The target was a tail assembly chaperone, with this sequence: MSNSFTLDDIRDAAEAKYGSTEIVLGDGSVCRLLNPLRLKKEKRDQLMALQKEQGDEESDTEELLAKSLLLVAENQKYAKQLLKELDGDLTMLATVFEMFNSGAQVGEASPSQD

The starting design was a 70-residue minibinder: GEELEEEERRLERTRARALMTFYLIIVYIESPDAAEELRRYFRENGVTSRRQAKRVFREFMRRLEARLAQ

Predicted structure:
Amino acid sequence: MSNSFTLDDIRDAAEAKYGSTEIVLGDGSVCRLLNPLRLKKEKRDQLMALQKEQGDEESDTEELLAKSLLLVAENQKYAKQLLKELDGDLTMLATVFEMFNSGAQVGEASPSQD
Amino acid sequence: GEELEEEERRLERTRARALMTFYLIIVYIESPDAAEELRRYFRENGVTSRRQAKRVFREFMRRLEARLAQ
């Protein structure tokens, strides 16, 4: 029998290639942010819609990032807890996004992107 | 004062980086190649503010859409 793969084999390969970003919360629970390429179409469509509805005010960026976290989180409960623990600290929120981007390899233009 | 102005500039750069990262994620979902182009475009334009990030992103998307319209 040549190449036979189970759904679990496929899932494991996808996780190895398009891994999630895990953030350990203050109480030890884990907020998992899914690689954008593993998001269901509905969530991807909502992310696309979010950027089109973006306003120009300073607080708009923080709101945009918070809404984005809720869309990419495996479980919104933990994403809401993460946002509460960040307590409006933009630098921490920006760092979470940078870690998410790096771990997901989204837009990762490695030194070889040229 | 001067300390306040420096902190405001630093915060604005942080906001700009975060916003650019969001735009890169959005474009990457549609096309990794387009996301690579956008990252290069941001770098070439020396983006340091949210206003610049939005402007550069909108120009990028307009050019991309124009290519697809032909």
């Amino acid at each position: 029998m040549s190449n036979s793969f189970t759904l679990d084999d496929i899932r494991d390969a996808a996780e190895a290639k398009y891994g999630s970003t895990e953030i350990v919360l203050g109480d030890g629970s884990v907020c998992r942010l899914l690689n954008p390429l593993r998001l269901k179409k509905e969530k991807r469509d909502q992310l696309m819609a979010l950027q089109k509805e973006q306003g120009d005010e300073e607080s708009d960026t923080e709101e945009l990032l918070a809404k984005s976290l809720l869309l990419v989180a495996e479980n919104q409960k933990y994403a809401k807890q993460l946002l509460k623990e960040l307590d409006g600290d933009l630098t921490m929120l920006a760092t979470v996004f940078e870690m998410f981007n790096s771990g997901a390899q989204v837009g990762e233009a490695s030194p070889s992107q040229d | 004062g001067e300390e306040l102005e420096e902190e405001e500039r630093r915060l604005e750069r942080t906001r700009a980086r975060a916003l650019m990262t969001f735009y890169l994620i959005i474009v990457y979902i549609e096309s990794p190649d387009a996301a690579e182009e956008l990252r290069r475009y941001f770098r070439e334009n020396g983006v340091t503010s949210r206003r610049q990030a939005k402007r550069v992103f909108r120009e990028f998307m307009r050019r991309l859409e124009a290519r697809l319209a032909q």

Every structure and every effect on binding described here was predicted by computation, not measured.

The first trial was Tyr28Arg, and bearing this swap, the binder was predicted to hold the target about as strongly as before. On the binder's first helix, the tyrosine had rested against the target's Leu37 and Val106, whereas arginine lay against the target's Gln105. One contact apparently made up for the others. The starting design remained the template, meaning the best design so far, on which each new swap was made.

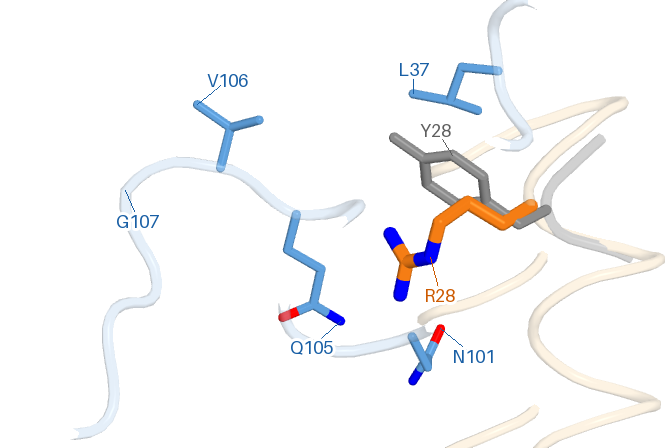
Tyr28Arg, with the old side chain in gray, the new one in orange, and target residues including Leu37, Gln105 and Val106 in blue. The close-ups each come from a single predicted structure, whose polar contacts are dashed; the text goes by what most predictions agree on, which may be fewer bonds.

The Thr14Asn variant showed poorer predicted binding. Threonine, on the first helix, had only grazed the target's Leu90, Thr91 and Ala94, while asparagine formed a hydrogen bond to Thr91. Farther away, the binder's Arg50 and Arg58 lost their salt bridges. The cause was unclear, though the new bond may not have repaid the cost of drawing an amide out of water.

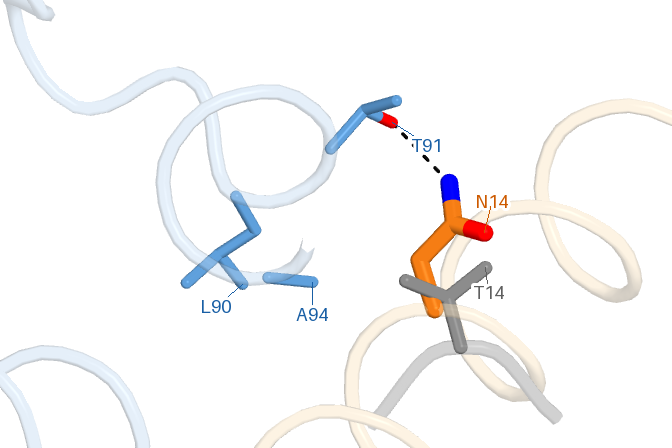
Thr14Asn beside the target's Leu90, Thr91 and Ala94.

What Leu19Phe did to computed binding was leave it essentially as it was. This first-helix leucine had scarcely reached the target's Gln54 and Leu64. The larger ring settled against the target's Ser59, Thr61 and Leu64, but the added contact brought no clear advantage, so leucine stayed.

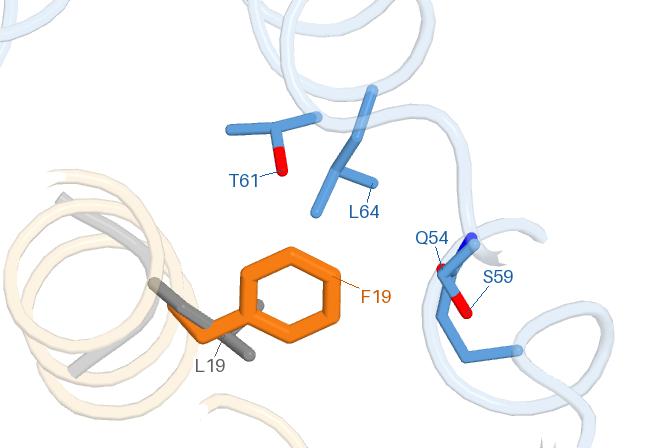
Leu19Phe with the target's Gln54, Ser59, Thr61 and Leu64.

Bearing the Ala18Tyr swap, the binder was predicted to bind far less strongly. Alanine's methyl group, on the first helix, had sat against the target's Leu65 and Ala94. With tyrosine, the binder could not be placed reliably, so there were no new contacts to read. Most likely the helix lay too close to the target here to admit a ring.

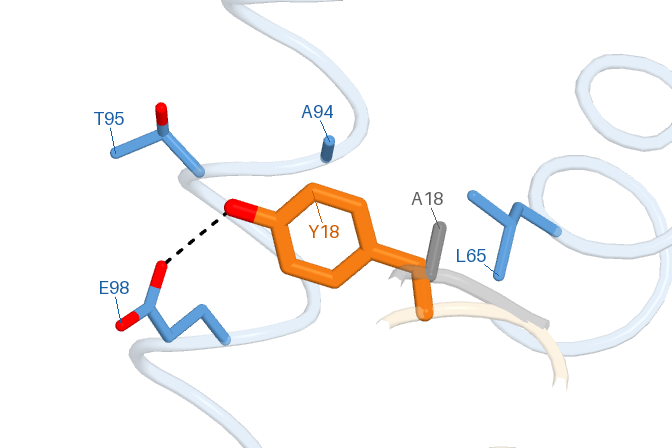
Ala18Tyr and the target's Leu65, Ala94, Thr95 and Glu98.

The Tyr28Gln variant showed roughly unchanged binding in the model. Glutamine gave up tyrosine's contacts with the target's Leu37 and Val106, instead touching the target's Ala104 and hydrogen bonding to its backbone. As with arginine, a polar side chain seemed able to find other partners here.

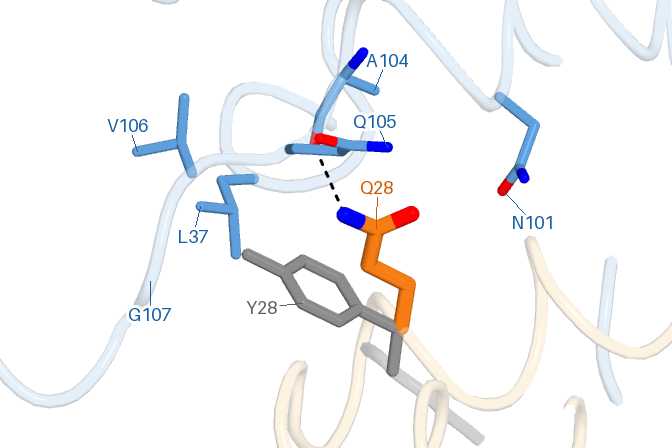
Tyr28Gln among target residues including Leu37, Ala104 and Val106.

What Arg15Phe did to predicted binding was weaken it. Arginine, on the first helix, had leaned on the target's Leu90, and phenylalanine spread across the target's Thr61, Leu65 and Leu90. A ring among leucines would ordinarily look attractive, so the contacts did not explain the loss. Perhaps arginine's charge or flexibility mattered more than extra nonpolar surface.

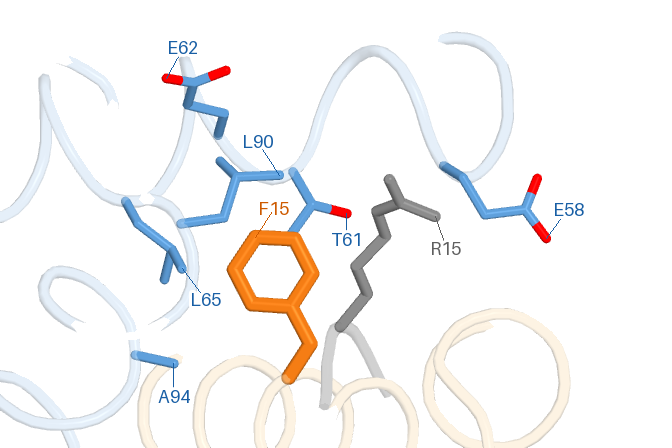
Arg15Phe near target residues including Thr61, Leu65 and Leu90.

With Arg43Lys, on its second helix, the binder was expected to bind with much the same strength. Arginine had made no lasting contact, while lysine formed a salt bridge with the target's Asp114. Meanwhile, the bridges from the binder's Arg50 to the target's Glu58 and from the binder's Arg58 to the target's Asp56 disappeared. Either these changes cancelled, or such pairings counted for little.

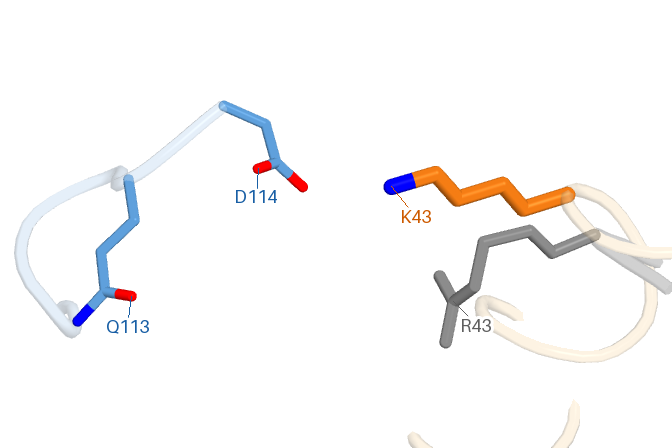
Arg43Lys with the target's Gln113 and Asp114.

The Ile26Phe variant showed poorer computed binding. From the first helix, isoleucine had nestled against the target's Leu47, Met48 and Gln51. Phenylalanine kept Met48 and Gln51 but lost Leu47, suggesting that a branched aliphatic side chain fitted this stretch of target helix better than a broad, flat ring.

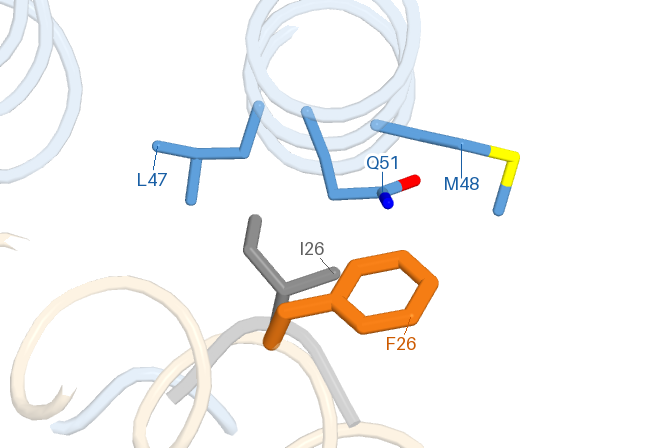
Ile26Phe against the target's Leu47, Met48 and Gln51.

What Tyr28Val did to modelled binding was leave it about level. Valine still touched the target's Leu37 but no longer reached its Val106, so position 28 had now tolerated charged, polar and small nonpolar replacements. The salt bridges of the binder's Arg50 and Arg58 vanished again without evident cost, a further sign that they contributed little.

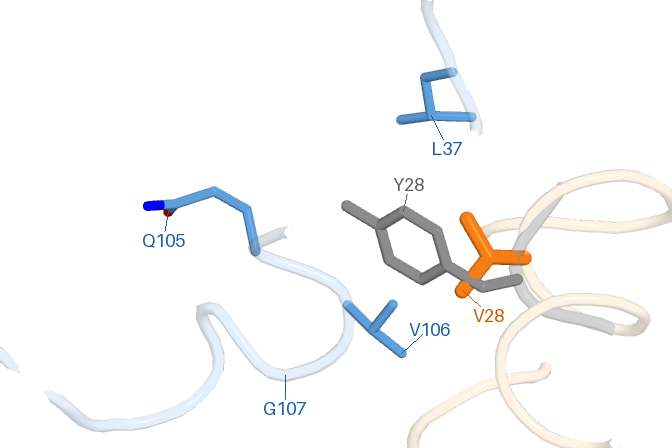
Tyr28Val beside the target's Leu37, Gln105, Val106 and Gly107.

Bearing Ala18Gly, the binder was predicted to bind far more strongly, and this design became the template. Where alanine had pressed on the target's Leu65 and Ala94, glycine only brushed them. Nearby, the binder's Thr14 settled on the target's Thr91, while the binder's Thr21 met the target's Glu98 and exchanged its packing against the target's Asn101 for a backbone hydrogen bond. Glycine usually costs a helix some stability, but removing the methyl group probably let this one seat better, which would also fit the large loss with tyrosine.

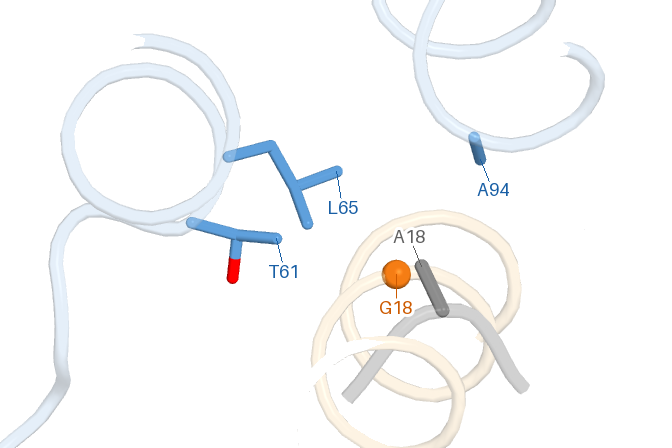
Ala18Gly facing the target's Thr61, Leu65 and Ala94.

The Arg15Val variant showed far poorer predicted binding than this new template. Arginine had now been lying against the target's Thr61, whereas valine touched the target's Leu90 and Thr91. The binder's Thr21 also lost its newly acquired contact and hydrogen bond. A short, branched side chain may have undone the seating that glycine allowed.

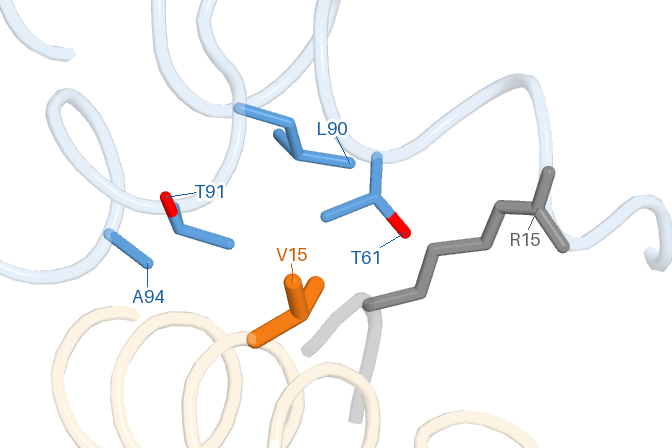
Arg15Val with the target's Thr61, Leu90, Thr91 and Ala94.

What Arg39Glu did to expected binding was leave it much as it was. On the second helix, arginine had merely skimmed the target's Asn101, Ser102 and Gln105, and glutamate skimmed only Gln105. The position seemed too peripheral for even a charge reversal to matter, and the swap was not kept.

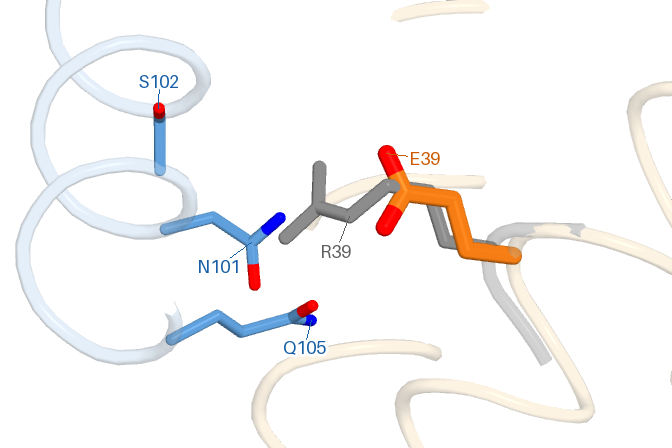
Arg39Glu near the target's Asn101, Ser102 and Gln105.

Carrying Arg58Glu, on its third helix, the binder was computed to bind more strongly, and the swap joined Gly18 in the template. Arginine had formed a salt bridge with the target's Asp56, while glutamate had no stable partner. Elsewhere, the binder's Arg15 gained a backbone hydrogen bond to the target's Thr61, and the binder's Ile29 met the target's Pro36. The benefit was presumably indirect, arising from how the first helix sat.

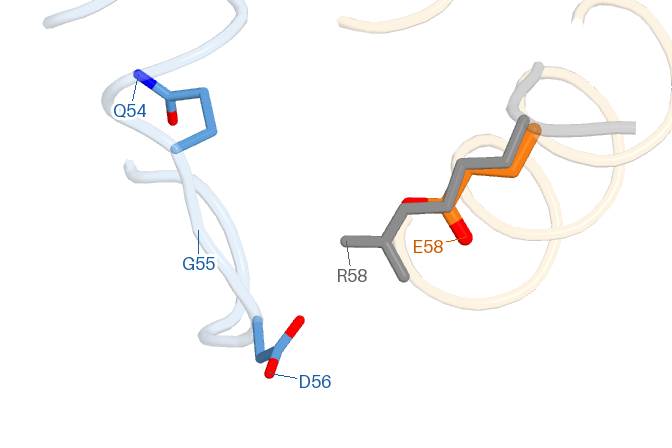
The binder's Arg58Glu swap beside the target's Gln54, Gly55 and Asp56.

The Arg15Leu variant showed far poorer modelled binding. Leucine touched the target's Thr61 and Leu90, as arginine had, but the backbone hydrogen bond to Thr61 was gone, along with the contact between the binder's Thr14 and the target's Leu90. Aromatic, short and medium-sized nonpolar replacements had all lost ground, which pointed to a preference for arginine's long, charged side chain.

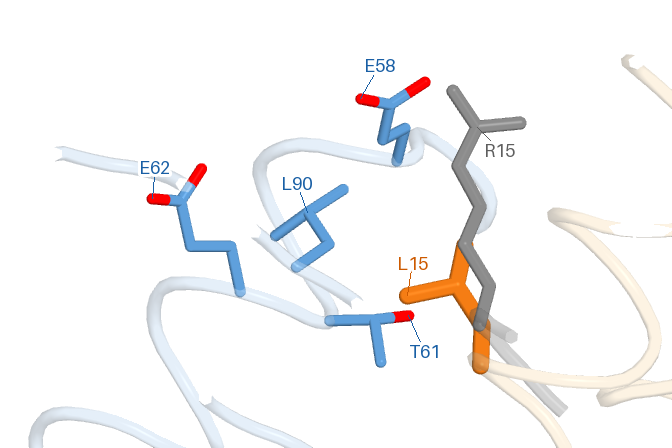
Arg15Leu among the target's Glu58, Thr61, Glu62 and Leu90.

What Thr21Glu did to predicted binding was strengthen it, and the swap was carried into the template. On the first helix, glutamate kept threonine's contacts with the target's Phe97 and Glu98 and its backbone hydrogen bond to the target's Asn101, then added a side-chain hydrogen bond to that same asparagine. The added bond plausibly outweighed the drawback of placing a negative charge near Glu98.

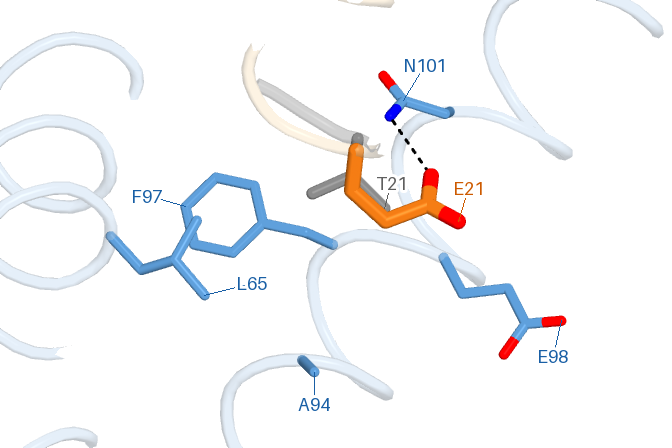
Thr21Glu with target residues including Phe97, Glu98 and Asn101.

Bearing Phe57His, the binder was predicted to bind with about the same strength. The third-helix phenylalanine had rested on the target's Gln51, which the smaller, more polar histidine hardly reached. That contact appeared dispensable, but with nothing clearly gained, the template kept phenylalanine.

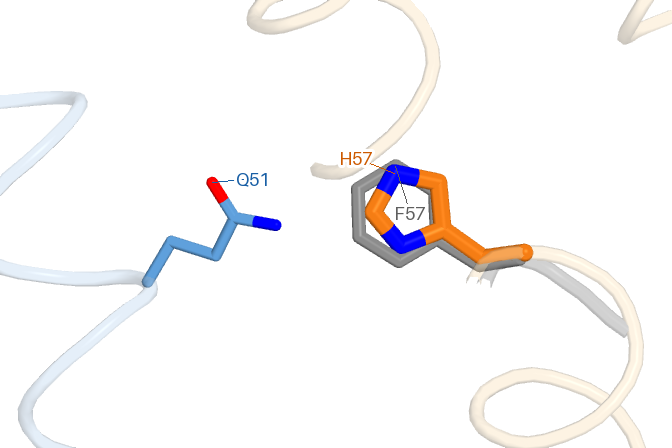
Phe57His next to the target's Gln51.

The Glu21Arg variant showed far poorer computed binding. Arginine still lay against the target's Phe97 and Glu98, but it formed no salt bridge with Glu98, and the hydrogen bonding to the target's Asn101 was lost. The binder shifted as well, its Arg15 leaving the target's Thr61 for Leu90 and Thr91. Both threonine and glutamate had maintained a bond to Asn101, which seemed to matter more than offering an opposite charge to Glu98.

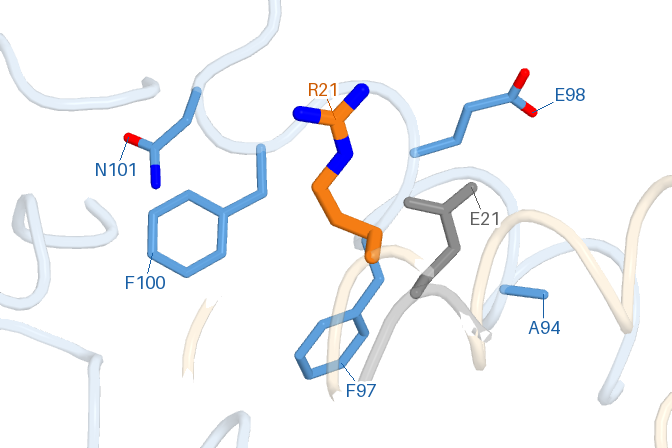
Glu21Arg beside target residues including Phe97, Glu98 and Asn101.

What Arg39Leu did to predicted binding was leave it about where it stood. Arginine's glancing contacts with the target's Asn101, Ser102 and Gln105 gave way to no persistent contact at all. Like glutamate before it, leucine suggested that little depended on this position, and the template stayed as it was.

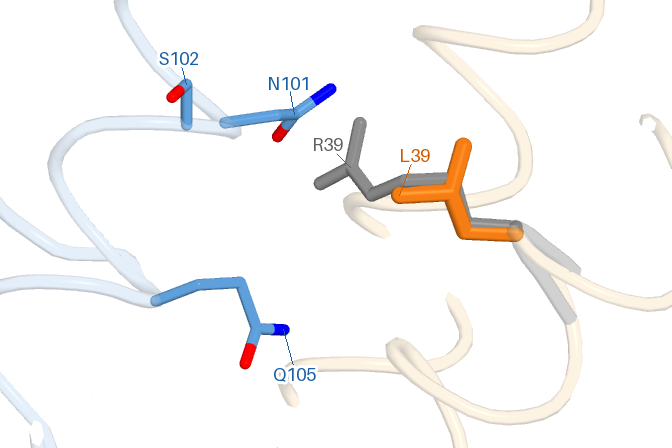
Arg39Leu with the target's Asn101, Ser102 and Gln105.

The best design overall was Ala18Gly/Thr21Glu/Arg58Glu, predicted to bind far more strongly than the starting design, with a confidently modelled interface. Its sequence was: GEELEEEERRLERTRARGLMEFYLIIVYIESPDAAEELRRYFRENGVTSRRQAKRVFEEFMRRLEARLAQ

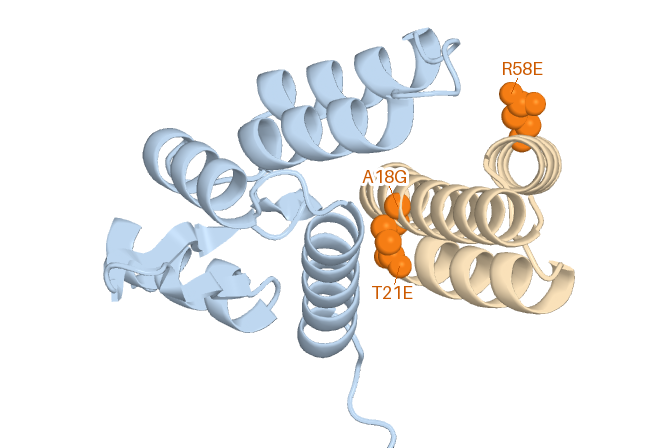
The whole final complex, with the target in pale blue, the binder in pale orange, and the Ala18Gly/Thr21Glu/Arg58Glu positions as orange spheres.

Taken together, the predictions favored a binder whose first helix lay close along the target and carried most of the interface. Position 18 did best as glycine, apparently because there was so little room opposite the target's Leu65 and Ala94. Position 15 favored arginine, beside the target's Thr61, and position 21 favored glutamate, hydrogen bonded to the target's Asn101. Position 26 preferred isoleucine to an aromatic ring against the target's Leu47, Met48 and Gln51.

Around these, the binder's Phe22, Ile25 and Ile29 supplied nonpolar packing, and its Arg17 paired with the target's Glu98, although no trial tested them. Binder position 14 did better with threonine than asparagine, and position 58 with glutamate than arginine. Positions 19, 28, 39, 43 and 57 tolerated the swaps tried, even though Tyr28 made broad contact in the final design.

What the predictions argued against was bulk at binder position 18, nonpolar replacements at 15, arginine at 21 and phenylalanine at 26. They also cautioned against valuing an extra contact or an outlying salt bridge for its own sake, since the favored designs seemed to be those that let the first helix sit well as a whole.